Editing a minibinder against a bacterial response regulator domain

The binder covers a helix and neighboring loops on its target, a bacterial response regulatory domain-containing protein. This surface mixes nonpolar side chains with charged and polar ones.

Target sequence: MLLECSVEAARAMAYRILVVEDETETRELLTVTLGLHGHHVETAEDGRAALELLARRSYDVILSNLRMPGMNGEDLYRRVEHGWPHLAPRFVFVTGEKSGGFQTQYGGRSVPVLTKPYSPERLRQVIEDVVARDV

The starting design is a helical minibinder of 78 residues: QEDEKGLRRELLKFLRKAKEYREDPERFIREYAEDMEEFFAKAKENFPELQEAYEEFKDSGTPEAFEAFAMAFFFMRR

Modelled complex:
Amino acid sequence: MLLECSVEAARAMAYRILVVEDETETRELLTVTLGLHGHHVETAEDGRAALELLARRSYDVILSNLRMPGMNGEDLYRRVEHGWPHLAPRFVFVTGEKSGGFQTQYGGRSVPVLTKPYSPERLRQVIEDVVARDV
Amino acid sequence: QEDEKGLRRELLKFLRKAKEYREDPERFIREYAEDMEEFFAKAKENFPELQEAYEEFKDSGTPEAFEAFAMAFFFMRR
């Protein structure tokens, strides 16, 4: 059977992921681990840097810390919702907080939250989940 | 604090090496298993909350267990 050799199958395994994370070593961890699964990863240290990349490149998924210095993840999401609405369904918040004063509902959309500590399997699953939402 | 920073740096070296073996991560594990086990044992002695992840890697020796240890290390105390 030759179905697994299709260009579509190859594209389904390799996503372009923007990681927005203020800690340098965590950016490096995610670059390596997601790369081991075949993804193309670019990183930004804050929301402003993320917006600069979004203006120049296309992405399939955005993984952003909820809390970070400067433009936080909620502010970044609202900017993405306005400027790149096709990516709003592909946005995931990452947080170390178990609960707190943050909103997960935006304009009738539930934004997935990935809570630290998370496993590689949970990370893979959340990426697959958000990509599947807009088929 | 400085011990954690040094241990993080060593773990990043393993992560970067693992990237070079992305086509055959099982080979990465086979070639670096003793070095990784020694490093993980040292890390677990400094951070006992890593005990379960260390035992999982020692028992299975899989790329998945290596990734799980790395994430546990980086996300502990966060």

All structures and outcomes here come from computation, and none is an experimental measurement.

At the start, the binder's first helix lies along target Glu25, Glu28, Leu29 and Val32. Its fourth helix reaches target Leu29, Thr33, His37 and the stretch from Lys116 to Pro120. Each variant edits the best binder so far, called the reference, and is compared with it.

The first variant changes Ala18 to Asn in the first helix, and the modelled interface deteriorates. Neither residue holds a steady contact with the target, so contacts do not explain the loss. Asparagine suits helices less well than alanine, which may contribute.

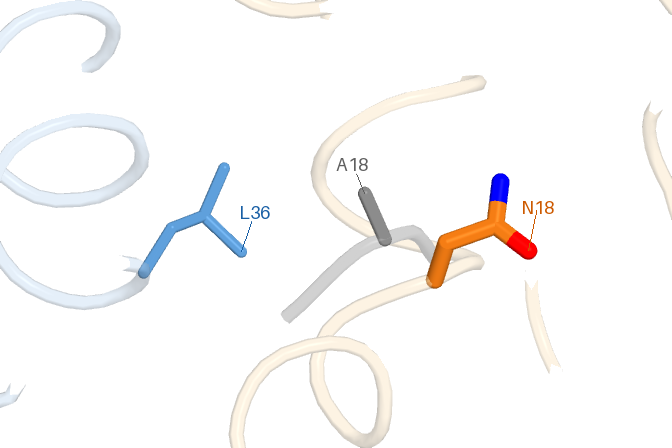
Ala18 to Asn near target Leu36, with the old side chain in gray, the new one in orange and the target in blue. Each close-up shows one of several predicted models, with close polar atoms joined by dashes; the text goes by what most predictions agree on, which may be fewer bonds.

Changing Arg9 to Lys in the first helix and Glu67 to Thr in the fourth is predicted to improve binding. Position 9 makes no lasting target contact in either form. Glu67 hydrogen-bonds to target His37 and touches Pro120, whereas threonine sits against target Thr33 and Leu36, and binder Ala68 now meets Pro120. An uncharged residue may suit this partly nonpolar patch, though the two edits are not tested separately. Both enter the reference.

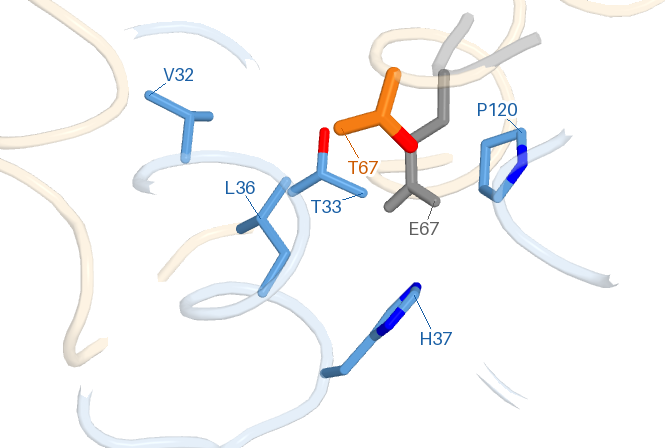
Glu67 to Thr, with target Val32, Thr33, Leu36, His37 and Pro120.

With Lys19 to Arg in the first helix, the modelled interface holds level. Lysine lies across target Thr31 and Val32, while arginine keeps only Val32. Either long, positive side chain seems acceptable, and the reference keeps lysine.

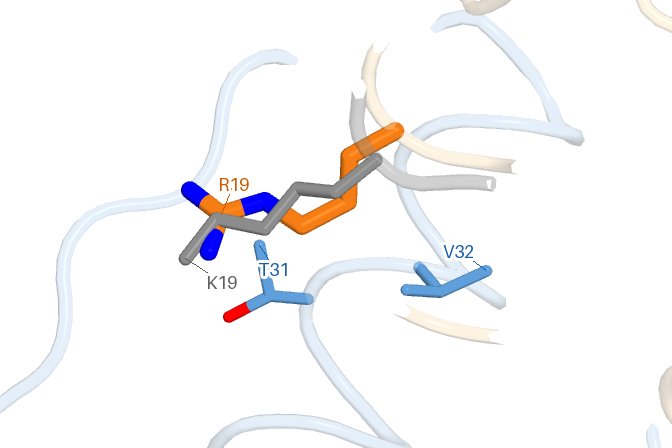
Lys19 to Arg beside target Thr31 and Val32.

The next variant combines Arg8 to Tyr and Leu15 to Tyr, both in the first helix, and the modelled interface deteriorates. Tyr8 still touches target Glu25 but cannot form arginine's salt bridge. Tyr15 keeps leucine's contacts with target Leu29 and Val32 and adds a hydrogen bond to Thr33. The lost charge pair or the added bulk could be responsible, and neither edit is kept.

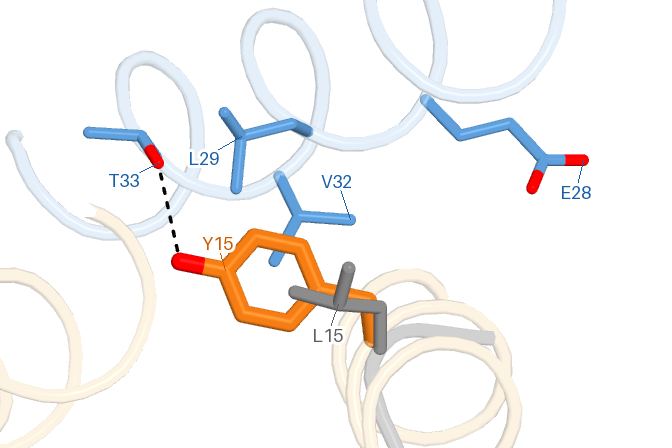
Leu15 to Tyr among target Glu28, Leu29, Val32 and Thr33.

Arg22 to Lys, in the loop after the first helix, and Glu64 to Lys, in the fourth helix, leave predicted binding about the same. Position 22 loses its hydrogen bond to the backbone of target His39. Position 64 trades a faint contact with target Arg124 for a place against His37. These changes may be minor or may cancel, and the reference stands.

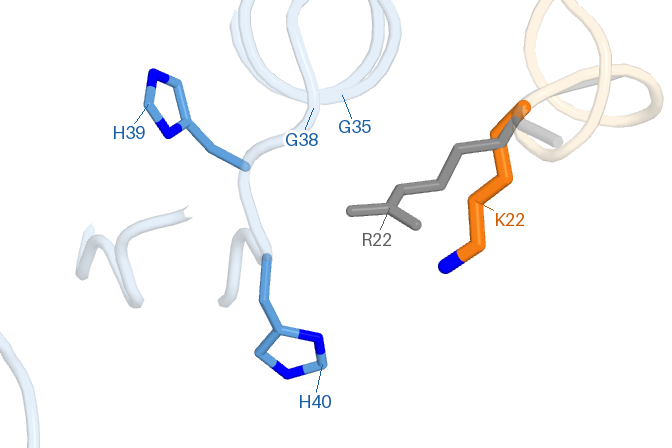
Arg22 to Lys near target Gly35, Gly38, His39 and His40.

Leu15 to Lys, on its own, is predicted to impair binding severely. Leucine in this first-helix position rests on target Leu29 and Val32, but lysine retains only Val32. The binder shifts, losing the contact of its Leu12 with target Glu25 and the salt bridge of its Arg16 with target Glu28. A charge is probably costly against this nonpolar patch, so leucine stays.

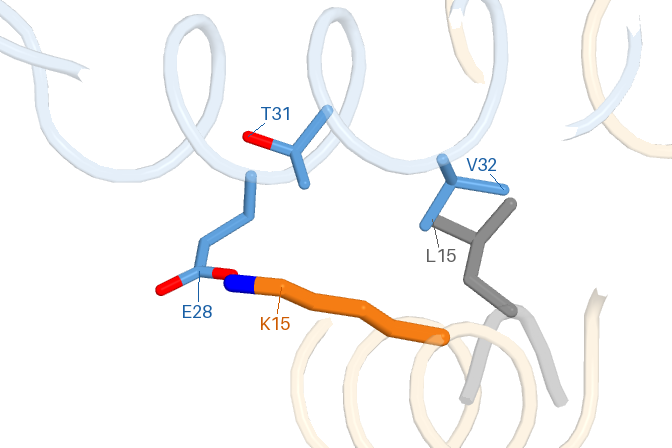
Leu15 to Lys with target Glu28, Thr31 and Val32, the old binder laid onto the new pose.

When Arg8 to Lys in the first helix accompanies Phe75 to Tyr in the fourth, the modelled interface deteriorates. Lys8 remains beside target Glu25 without the salt bridge. Tyr75 preserves the ring's contacts with target Lys116, Pro117 and Tyr118 and adds a hydrogen bond to Tyr118. As with Tyr15, an extra hydrogen bond does not ensure a better variant, and the pair is dropped.

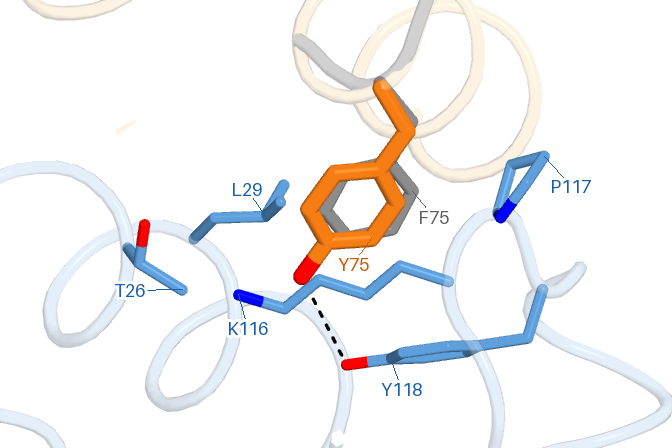
Phe75 to Tyr, with target Thr26, Leu29, Lys116, Pro117 and Tyr118.

Pro25 to Tyr, in the second helix, makes little difference to predicted binding. Proline sits against target Leu36, which tyrosine only grazes. The binder moves, so that its Leu15 leaves target Leu29 while its Phe75 reaches that residue and its Thr67 hydrogen-bonds to target His37. Gains and losses appear to balance, and proline is retained.

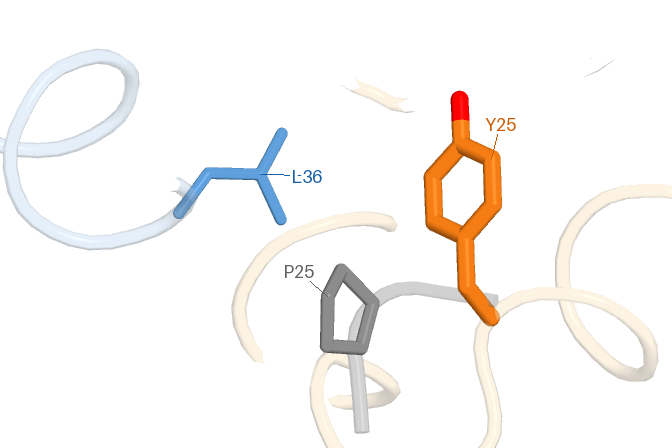
Pro25 to Tyr beside target Leu36.

After Ala68 to Val and Met71 to Asp, both in the fourth helix, the modelled interface deteriorates drastically. In the reference, Ala68 touches target Pro120, and Met71 nestles among target Leu29, Thr33, Tyr118, Ser119 and Pro120. The variant cannot be placed reliably on the target, so its contacts are unknown. Burying a short, charged aspartate in methionine's place is a plausible cause, although valine could also crowd the site. Both edits are discarded.

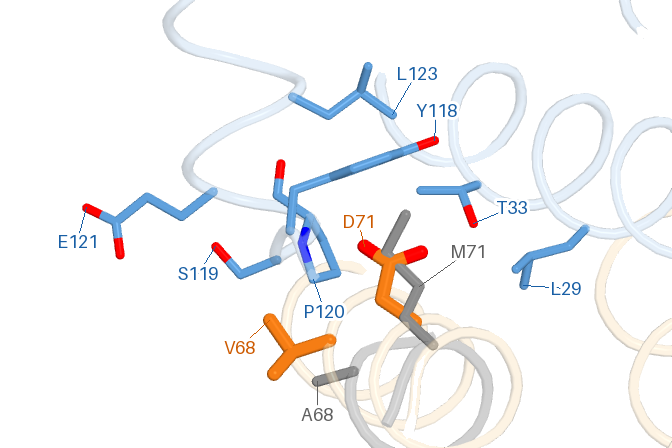
Met71 to Asp and Ala68 to Val, laid onto the earlier design's pose, with target Leu29, Thr33, Tyr118 to Glu121 and Leu123.

Met71 to Leu together with Phe75 to Ile, again in the fourth helix, is predicted to impair binding. Leu71 keeps target Leu29, Tyr118 and Pro120 but no longer reaches Thr33 or Ser119. Ile75 meets the same target loop residues as phenylalanine. Both replacements are nonpolar, which suggests that shape and reach matter as well. The reference is unchanged.

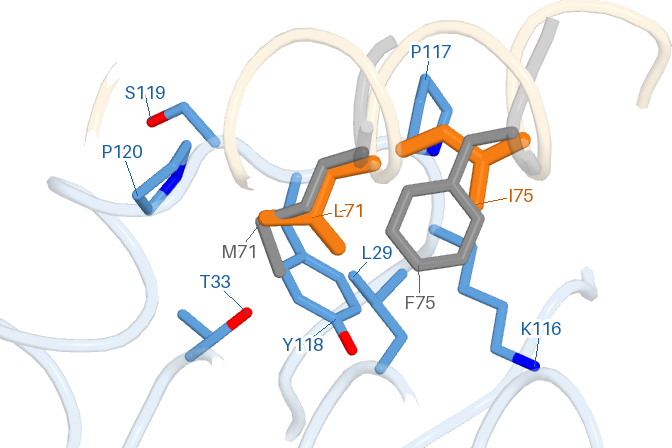
Met71 to Leu and Phe75 to Ile, with target Leu29, Thr33 and Lys116 to Pro120.

In the first helix, Ala18 to Gln is paired with Lys19 to Ser, and the modelled interface deteriorates. Gln18 only brushes target Val32, as alanine does here, and adds a faint touch on Leu36. Ser19 gives up lysine's contact with target Thr31 and hardly reaches Val32. Serine may be too short, though glutamine could share the blame, and neither carries forward.

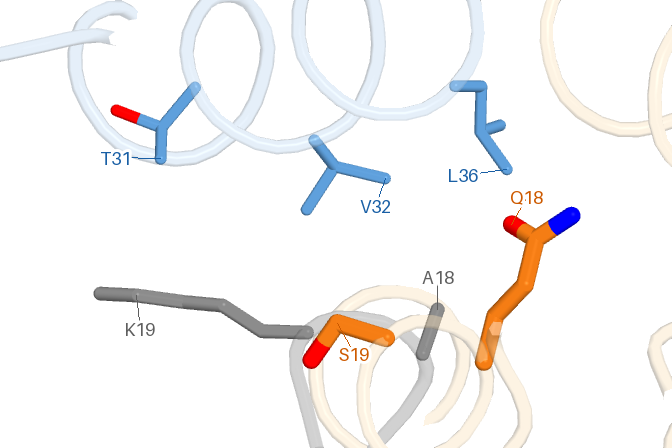
Lys19 to Ser and Ala18 to Gln near target Thr31, Val32 and Leu36.

The single edit Thr67 to Leu, in the fourth helix, is predicted to improve binding. Leucine keeps threonine's contacts with target Thr33 and Leu36 and extends to Pro120. Nearby, binder Glu64 gains a hydrogen bond to target His37, and binder Phe75 reaches target Leu29. A larger nonpolar side chain probably fills this patch more fully, and the variant becomes the reference.

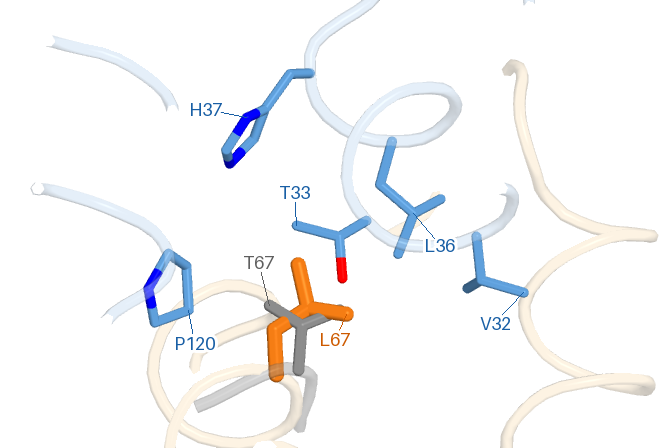
Thr67 to Leu among target Val32, Thr33, Leu36, His37 and Pro120.

With Arg16 to Met in the first helix and Phe74 to Gln in the fourth, the modelled interface improves. Met16 lies against target Glu28, where arginine forms a salt bridge. Gln74 keeps the contact with target Leu29 and adds a hydrogen bond to Thr26, which may suit this boundary between nonpolar and polar surface. Binder Leu12, Leu15 and Ala18 gain contacts along the target helix, while binder Arg8 and Glu64 lose salt bridges and Leu67 leaves target Pro120. Both edits carry forward, their separate shares unknown.

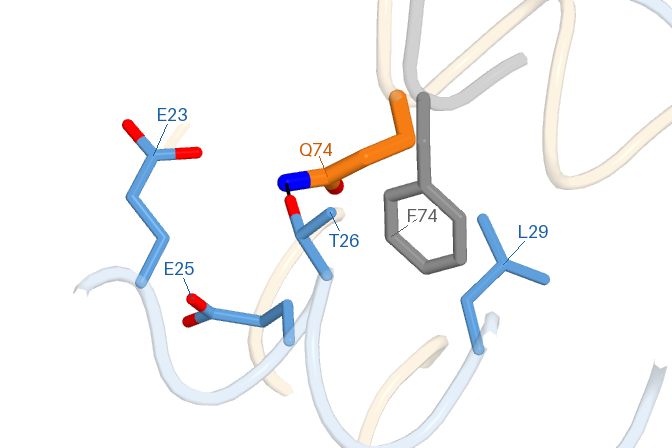
Phe74 to Gln, with target Glu23, Glu25, Thr26 and Leu29.

Leu15 to Ala in the first helix, combined with Arg78 to Gln at the binder's tail, is predicted to impair binding greatly. Leucine spans target Glu28, Leu29 and Val32, while alanine only skims the last two. Arg78 has no steady contact by now, and glutamine comes just within reach of target Glu23, Thr26 and Lys116. Lost packing at position 15 is the likelier cause, and the reference stands.

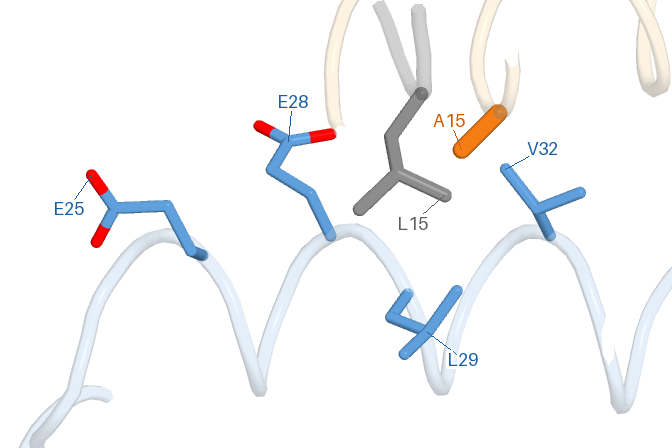
Leu15 to Ala, with target Glu25, Glu28, Leu29 and Val32.

Met16 to Lys, in the first helix, leaves the modelled interface about as good as before. Lysine makes only slight contact with target Glu28, and binder Lys19 now leans on that residue. Restoring a positive charge brings no evident benefit, so methionine stays.

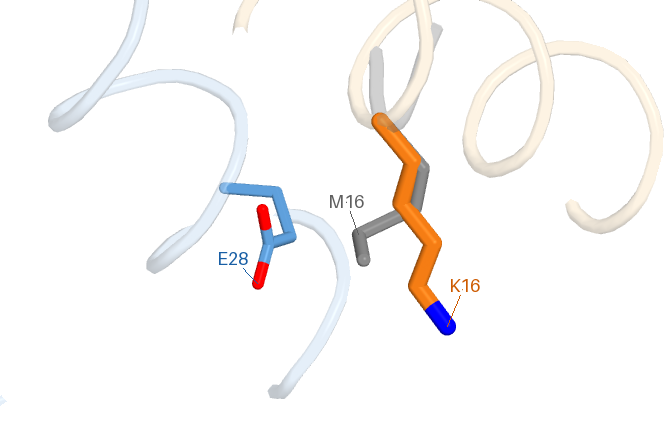
Met16 to Lys beside target Glu28.

Phe75 to His in the fourth helix and Arg77 to Asn in the tail leave predicted binding essentially unchanged. Histidine keeps the contacts with target Lys116, Pro117 and Tyr118 and hydrogen-bonds to the Tyr118 backbone. Asn77 loses arginine's salt bridge with target Glu23. One change may offset the other, and neither is adopted.

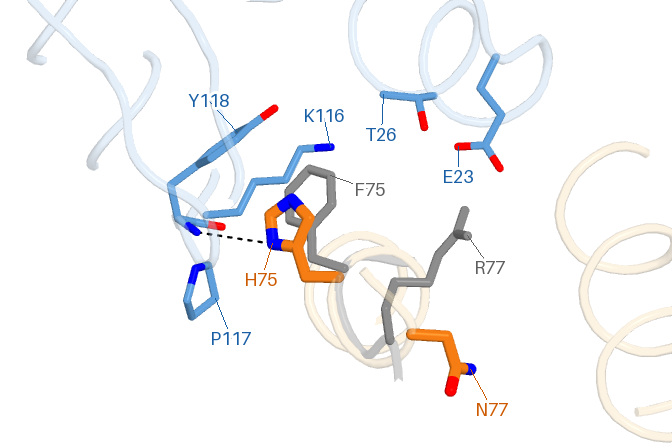
Phe75 to His and Arg77 to Asn, with target Glu23, Thr26, Lys116, Pro117 and Tyr118.

The best design overall carries Arg9 to Lys, Arg16 to Met, Glu67 to Leu (by way of threonine) and Phe74 to Gln. It is predicted to bind far better than the starting design, and its interface is modelled with confidence.

Final sequence: QEDEKGLRKELLKFLMKAKEYREDPERFIREYAEDMEEFFAKAKENFPELQEAYEEFKDSGTPEAFLAFAMAFQFMRR

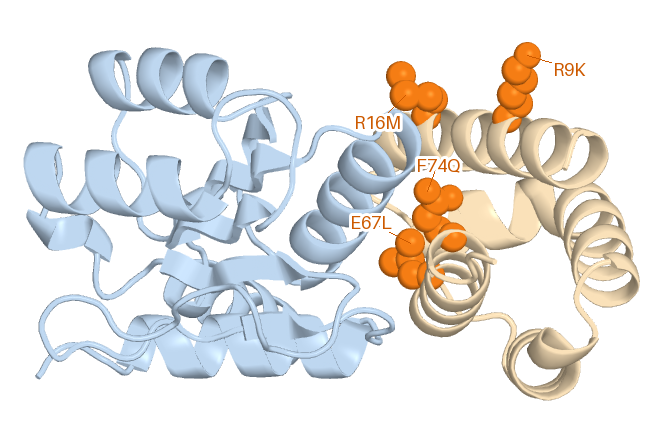
The whole final complex, with the target in pale blue, the binder in pale orange and side chains that differ from the start as orange spheres.

For this target, the predictions favor a well-fitted nonpolar center. Binder Leu15 covers target Leu29 and Val32, Leu67 covers target Val32, Thr33 and Leu36, and Met71 bridges the target's helix and its Tyr118 to Pro120 stretch. The preferences for leucine over lysine at 15 and over threonine at 67 rest on single edits, while the case for Met71 rests on paired ones.

Around this center, the predictions favor a ring at binder position 75 against target Lys116 to Tyr118, either phenylalanine or possibly histidine. They also favor glutamine at 74 near target Thr26, a long side chain at 19 over target Val32, and alanine at 18. Position 16 accepts methionine or lysine and needs no salt bridge. They argue against placing charge at 15 or 71, shrinking Leu15, or accepting a poorer fit for the sake of another hydrogen bond.